Side-chain swaps in a nanobody designed against a YopX domain protein

The target is a YopX protein domain-containing protein from Aliiroseovarius, and the sequence used may cover just one domain of it. The site spans several strands and nearby loops, and has both acidic and hydrophobic side chains.

Target sequence: MQVSLSKIINSSTFECSLGSFSAQLIGAKSYNVGDFFELDTTEVFERDLNLFQSVDEPGIIWDGERNWLTGILENILDRDTAILRIHDSQLLFEYSGSLVGFKDLPVSLMAMRLQLFPIEY

Starting nanobody (VHH) sequence: EVQLVESGGGLVQPGGSLRLSCTTSTSSRFIRLRGWYRQAPGKQRELVASIFHYGSTKYADSMKGRFTISRDNARNTVFLEMNNLTTEDTAVYYCNALVRVDAKGLALYWGQGTQVTVSS

Predicted structure:
């Protein structure tokens, strides 16, 4: 999911148009407000990602411990791969739990870790 | 419009090997997920293997140990190496790609397929 940084709070905490998040910057380059990145989940483990049906507003919230990504679950997978739509943005993610019953529903994806990749690599 | 072209299918004897290729018309840097699927006559299309943009791979349980997915991003190509083939592997093999088409959107594209026939 492509994001532009609207604020840099500290070395691991950022804002974009979808909200606030905590992420590891991959590729160790300089970064500034207005820079574009690919925001993604880390490698999927059950303890790192959790999925819940939600009534919250679409967006991203960093609560100081976890990232909460809220949107509509879209499903393109055979088993455990899905797309989360947050407004008009789409996040591809792997999920080791059951996606059955969540398709096309509003959900919150809880992620302990996110990653920012440079757009060019 | 993104195009995918499969190649490398054909006739092979049981126990034989084939390497399938799928080339995309767009740069690999826009591709989030690529997969190989197969469909035998009268059966549903099933996942064989997939590879994420960050290099993680997945395999259908029945294909583990015999099939290997790999890529060459400089050539915009994904491969499926198929070893120890049996008549049950006879199918049309398709590649697909999930492509970032703008800053926010993903689109899924399919190839036309390549026939693999395992027969003595």
């Amino acid at each position: 999911m492509q994001v532009s940084l609207s604020k840099i709070i500290n070395s691991s905490t950022f804002e974009c148009s979808l909200g606030s998040f905590s992420a590891q910057l991959i590729g160790a380059k300089s970064y500034n407000v207005g820079d574009f990145f690919e925001l993604d989940t880390t490698e999927v483990f059950e303890r790192d990602l959790n999925l819940f049906q939600s009534v919250d507003e679409p967006g991203i919230i960093w609560d100081g411990e976890r990232n909460w990504l809220t949107g509509i679950l879209e499903n393109i997978l055979d088993r455990d791969t899905a797309i989360l739509r947050i407004h008009d943005s789409q996040l591809l993610f792997e999920y080791s739990g059951s996606l059955v019953g969540f398709k096309d529903l509003p959900v919150s994806l809880m992620a302990m870790r996110l990653q920012l990749f440079p757009i060019e690599y | 419009e993104v195009q995918l072209v499969e190649s490398g299918g054909g006739l092979v004897q049981p126990g034989g090997s084939l390497r399938l290729s799928c080339t995309t018309s767009t740069s690999s840097r826009f591709i989030r997920l690529r997969g190989w699927y197969r469909q035998a006559p009268g059966k549903q299309r099933e996942l064989v293997a997939s590879i994420f943009h960050y290099g993680s791979t997945k395999y259908a349980d029945s294909m583990k140990g015999r099939f290997t997915i790999s890529r060459d991003n400089a050539r915009n190509t994904v491969f499926l190496e198929m070893n120890n083939l049996t008549t049950e592997d006879t199918a049309v093999y398709y590649c697909n790609a999930l492509v970032r088409v703008d800053a926010k959107g993903l689109a899924l594209y399919w190839g036309q397929g390549t026939q693999v026939t395992v027969s003595s």

Residues are numbered sequentially along each chain, not by an antibody scheme. All structures and binding outcomes here are computed, not measured. Each candidate is compared with the parent sequence, the best design up to that point. The first parent is the starting nanobody, which cannot be placed reliably on the target.

With V99I and A103S in CDR3, the nanobody is predicted to bind about as strongly as before. One swap enlarges a branched side chain and the other adds a hydroxyl. Neither sequence has a dependable pose to interpret, and the parent stays.

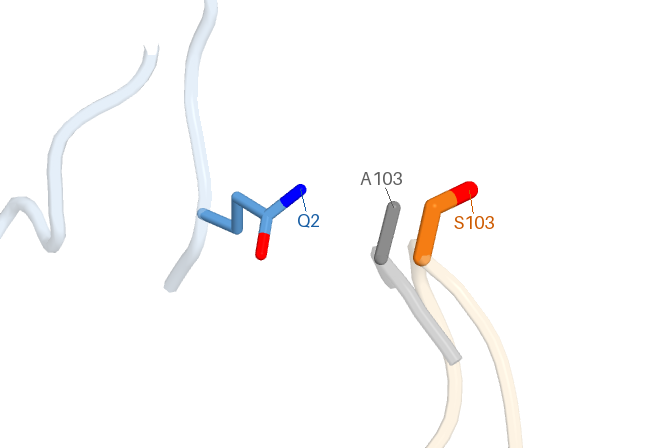
A103S is shown near target Q2, with the old side chain gray, the new one orange and the target residue blue. Throughout, dashed lines are the polar contacts of just the one model drawn; the discussion ignores those that don't recur across predictions.

Introducing L98P and A103Q into CDR3 is expected to lower binding. Proline restricts the backbone and may distort the base of the loop, but the placement remains uncertain and the effects of the swaps cannot be separated. Both are dropped.

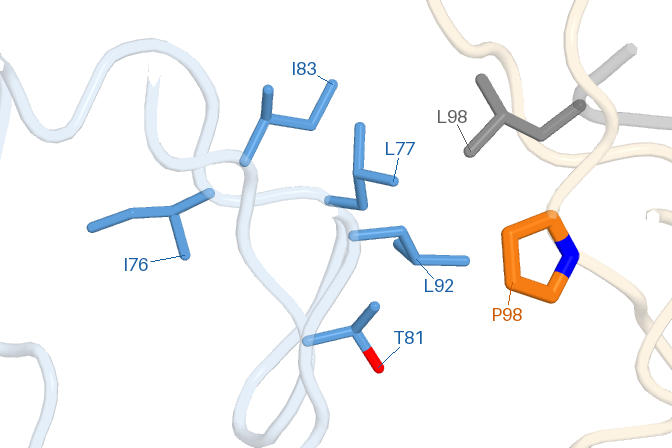
L98P is shown with target I76, L77, T81, I83 and L92.

The S56R swap in CDR2 helps predicted binding and is carried forward. A defined pose emerges, in which R56 lies against target E94 and forms a salt bridge with it. A long, positive side chain plausibly supplies an anchor that the short, neutral serine cannot.

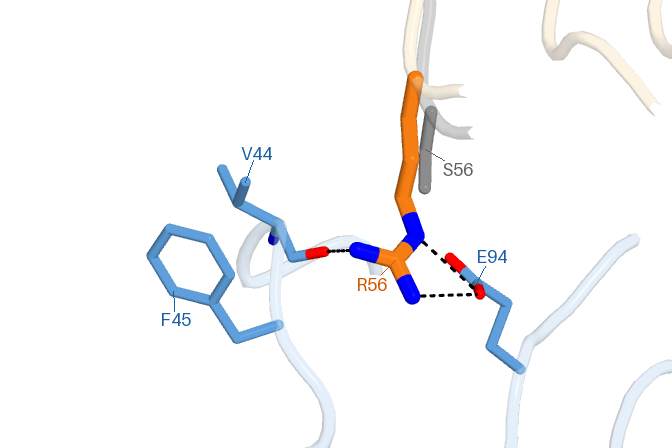
S56R is shown with target V44, F45 and E94.

If R32I is made in CDR1, binding is likely to be comparable. R32 rests on target E38 and pairs with its charge, whereas isoleucine only grazes target E38 and L92. Binder H53 gains packing on target E38 and F117, which may offset the lost salt bridge. The parent keeps R32.

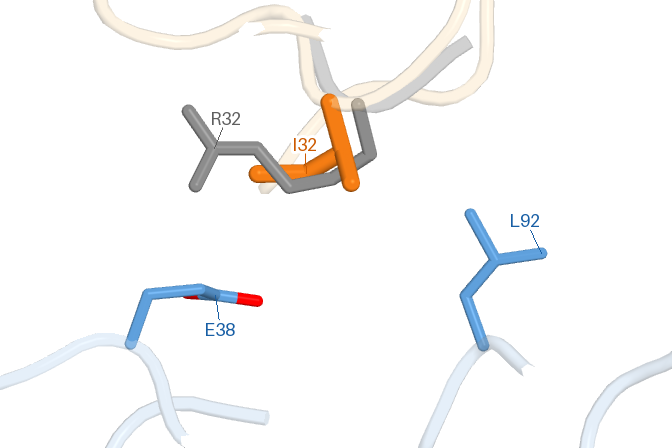
R32I is shown with target E38 and L92.

In silico, L106I in CDR3 should lower affinity. L106 sits against target I83 and Q90 and makes a backbone hydrogen bond to the latter, while the candidate has no reliable pose. Isoleucine branches closer to the backbone and may fit this spot poorly, so leucine stays.

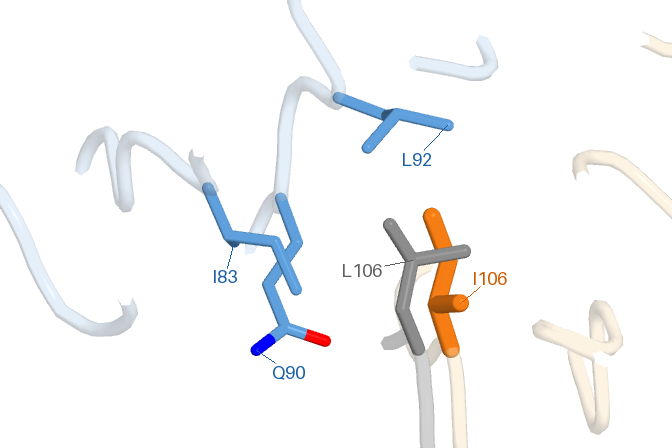
L106I is shown with target I83, Q90 and L92.

Edited by K58Q in CDR2, the nanobody is predicted to bind less strongly. K58 forms salt bridges with target D78, D80 and E94 and a hydrogen bond with target T81. With glutamine the pose becomes uncertain, suggesting that this acidic cluster needs a positive partner. The swap is discarded.

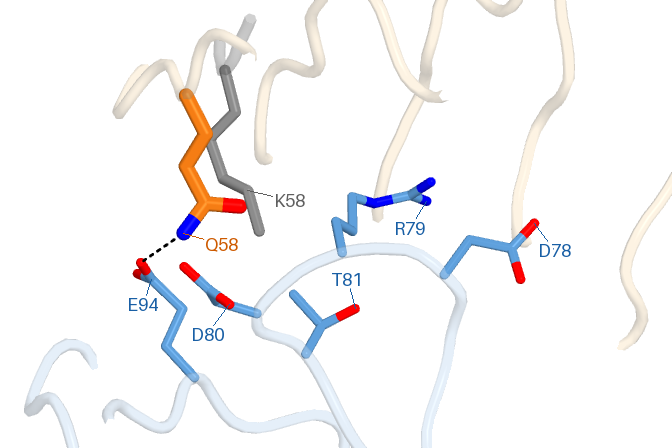
K58Q is shown with target D78, R79, D80, T81 and E94.

Introducing R32N in CDR1 is expected to lower binding, and it is not kept. The charge that pairs with target E38 is removed, and the placement is no longer dependable. Because isoleucine is tolerated, charge loss alone is an unlikely explanation. Asparagine may also offer too little nonpolar surface.

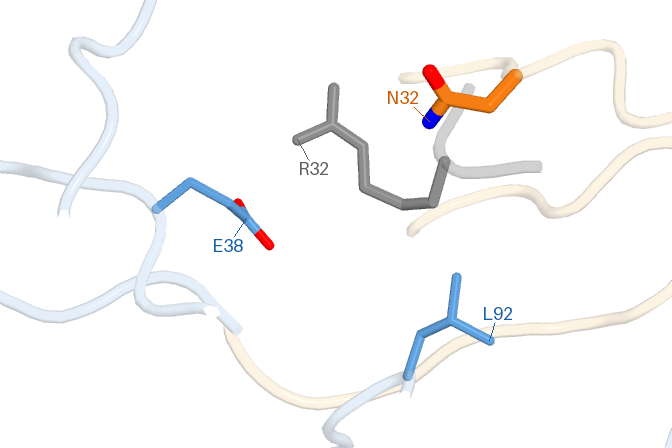
R32N is shown laid onto the parent's pose, with target E38 and L92.

The R56Y swap in CDR2 hurts modelled binding. Tyrosine is bulky but cannot replace the salt bridge to target E94, and the candidate lacks a settled pose. The benefit of arginine thus seems to involve charge as well as reach, and R56 remains.

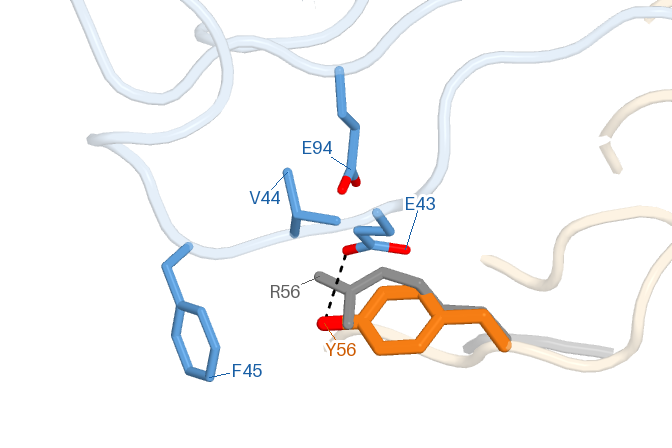
R56Y is shown with target E43, V44, F45 and E94.

If H53K is made in CDR2, predicted binding is far better, and this candidate becomes the parent sequence. H53 only brushes target D40, and K53 holds no steady contact, so direct contacts do not explain the gain. Elsewhere, binder R32 gains a salt bridge to target D40, while binder F52 and Y54 settle against target T42 and E38, respectively. Added positive charge may help seat the loop on this acidic surface.

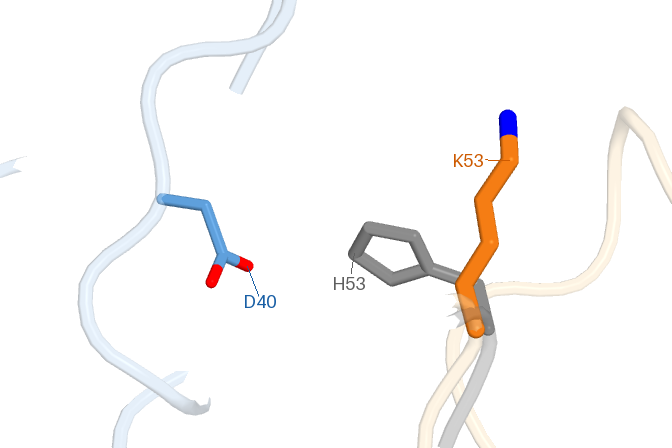
H53K is shown with target D40.

In silico, R56M should lower affinity sharply. In the parent, R56 bridges to target E94 and makes hydrogen bonds involving the backbone with target T42 and E43. Methionine merely rests on T42, and binder Y54 loses its packing on target E38 and D40. A long but neutral side chain appears unable to hold CDR2 in place, and the swap is dropped.

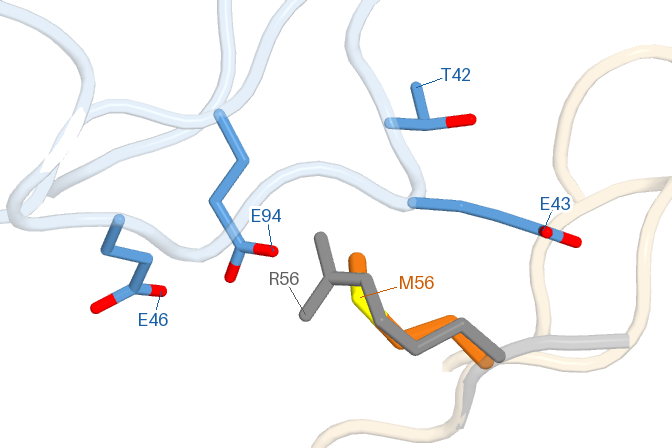
R56M is shown with target T42, E43, E46 and E94.

With G55V in CDR2 and L98I in CDR3, the nanobody is predicted to bind far less strongly. G55 lightly touches target E43, whereas valine has no lasting contact. Binder residue 98 shifts from target I83 and L92 to L77, which binder L108 also meets, and binder Y54 leaves target E38 and D40. Lost glycine flexibility or altered branching could be responsible, and neither swap is kept.

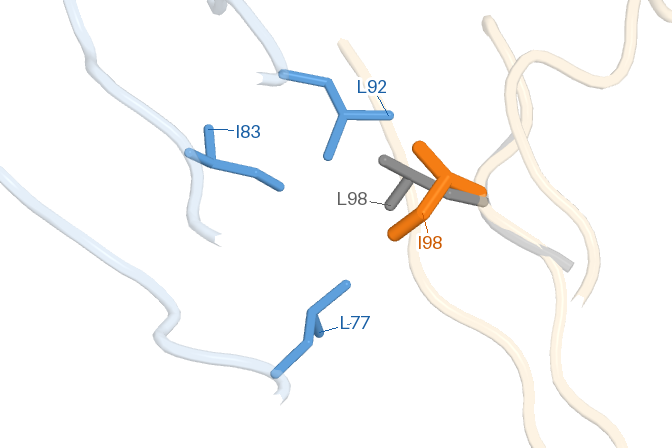
L98I is shown with target L77, I83 and L92.

Introducing R32L in CDR1 and Y54R in CDR2 is expected to raise binding, and both are carried forward. Binder residue 32 trades salt bridges with target E38 and D40 for hydrophobic contact with target L92. Y54 lies against target E38, D40, E43 and F117, whereas R54 keeps the F117 contact and forms a salt bridge with D40. Binder R56 loses its backbone hydrogen bond to target E43. Together the swaps may match charge and nonpolar surface to the site better, though neither can be credited alone.

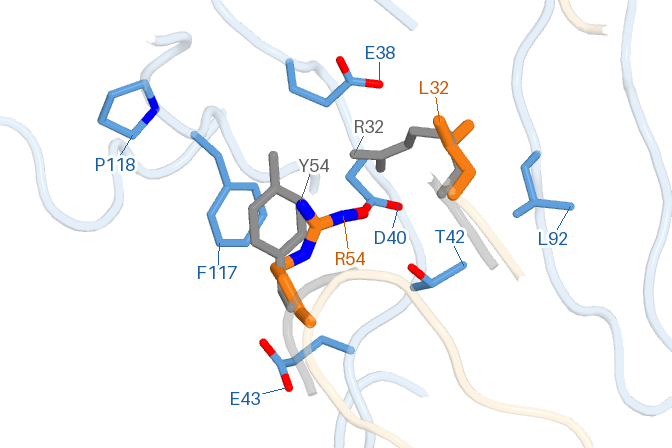
Y54R and R32L are shown with target E38, D40, T42, E43, L92, F117 and P118.

The R56W swap hurts predicted binding and is discarded. Tryptophan leans on target T42 and gives up the salt bridge to target E94. Binder F52 gains contact with target T81, and binder D61 pairs with target R79, but these apparently do not make up for the loss.

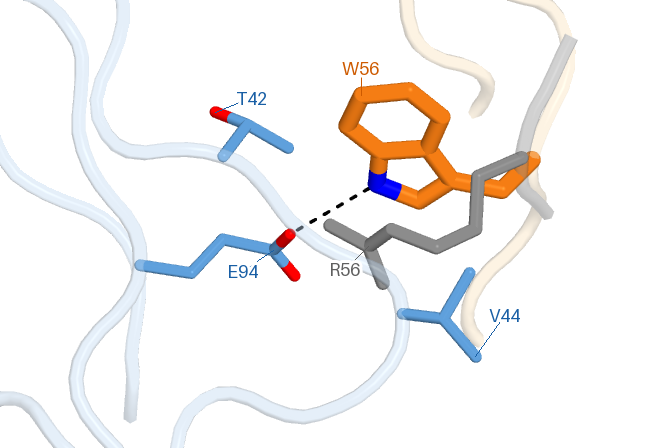
R56W is shown with target T42, V44 and E94.

If R54T in CDR2 and L98I in CDR3 are made, binding is expected to be far poorer. Threonine loses both the salt bridge to target D40 and the packing on target F117. I98 keeps target L92 but exchanges I83 for L77. Binder F52 comes off target L92, while framework Y37 gains a hydrogen bond to target D78. Either swap could drive the decline, and the parent is unchanged.

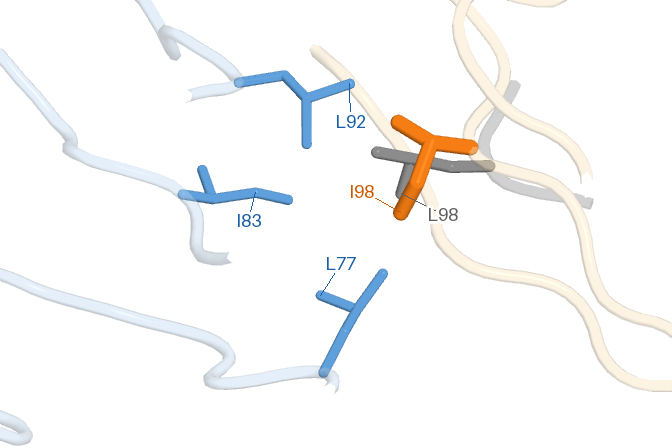
L98I is shown with target L77, I83 and L92.

In silico, K58Y in CDR2 with K104N in CDR3 should lower affinity greatly. K58 engages target D78, D80, T81 and E94. K104 lies along target D88 and S89, forms a salt bridge with D88 and pairs its backbone with that of target Q90. No reliable pose remains, plausibly because separate charged anchors vanish together. Both swaps are dropped.

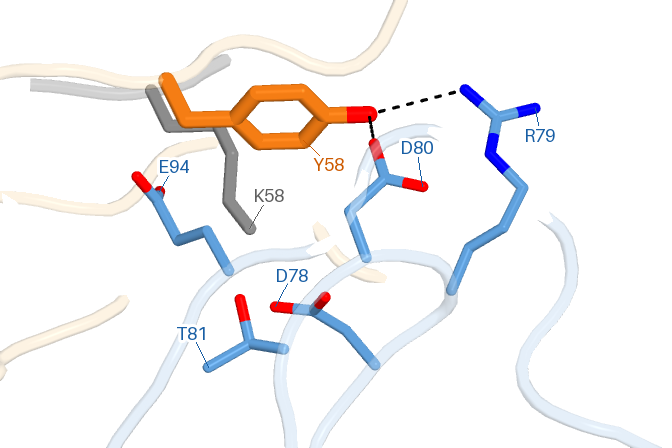
K58Y is shown with target D78, R79, D80, T81 and E94.

Edited by K58R in CDR2 and R100Y in CDR3, the nanobody is predicted to bind more strongly, and it becomes the parent sequence. Of the lysine's partners, R58 retains only target D78. Where R100 rests on target Q2 alone, Y100 lies against target M1, Q2 and E38 and hydrogen bonds to E38 and the M1 backbone. Binder A103 also gains packing and a backbone pairing with target Q2. This candidate alone cannot show which swap matters.

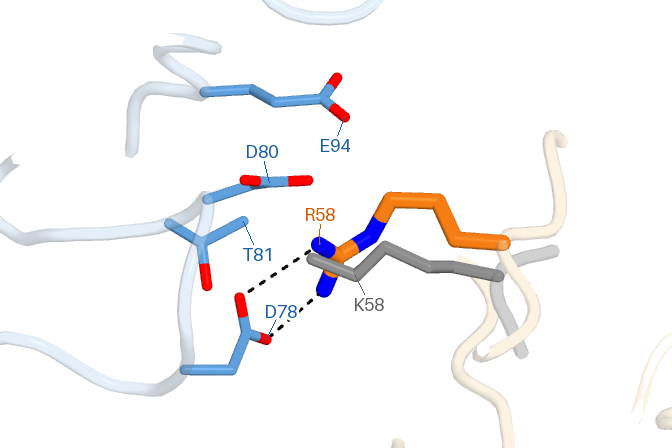
K58R is shown with target D78, D80, T81 and E94.

Introducing the reversal Y100R is expected to leave binding about the same, so the parent keeps Y100. Arginine still contacts target M1 and Q2 but lacks the tyrosine's hydrogen bonds. Binder A103 also leaves target Q2, and binder K104 leaves target S89. These contacts therefore seem dispensable, which points to K58R as the likelier source of the preceding gain, although its contacts do not explain why.

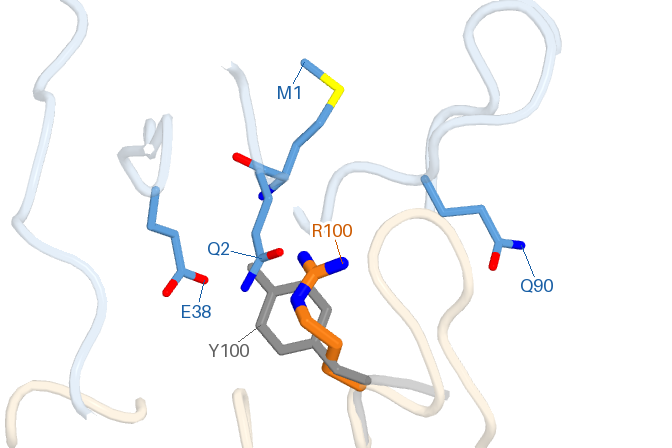
Y100R is shown with target M1, Q2, E38 and Q90.

The best design overall carries R32L, H53K, Y54R, S56R, K58R and R100Y. It has a confidently modelled interface and is predicted to bind far better than the starting nanobody.

Final sequence: EVQLVESGGGLVQPGGSLRLSCTTSTSSRFILLRGWYRQAPGKQRELVASIFKRGRTRYADSMKGRFTISRDNARNTVFLEMNNLTTEDTAVYYCNALVYVDAKGLALYWGQGTQVTVSS

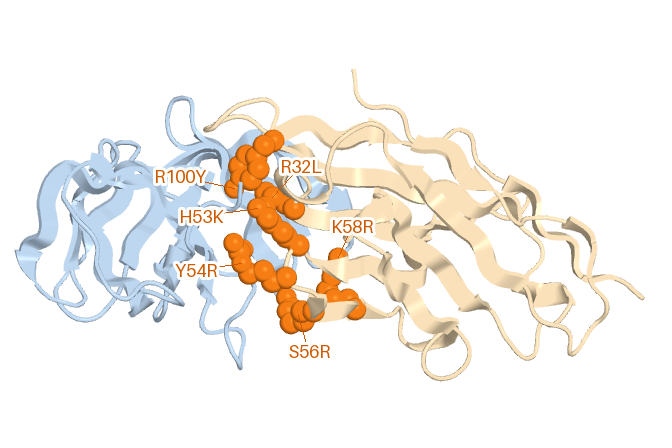
The final complex is shown with the target pale blue, the binder pale orange and the side chains that differ from the start as orange spheres.

The predictions favor a binder that presents a positively charged CDR2 to the target's acidic residues. In the final complex, binder K53 and R54 pair with target E38, R56 with target E94 and R58 with target D78, while K104 in CDR3 pairs with target D88. Single swaps most clearly support lysine at 53, arginine at 56 and a positive charge at 58. Nonpolar contacts complete the interface: binder L32, L33, F52 and L98 gather on target L92, with L98 also reaching target I83, and binder L106 lies along target Q90. Binder position 100 accepts tyrosine or arginine.

The predictions disfavor neutral side chains at binder position 56, even large ones, as well as loss of charge at 58, asparagine at 32 and isoleucine at 106. Replacing binder L98, or making G55V, R54T or K104N, also warrants caution, although those swaps appear only in pairs and their individual costs are unknown.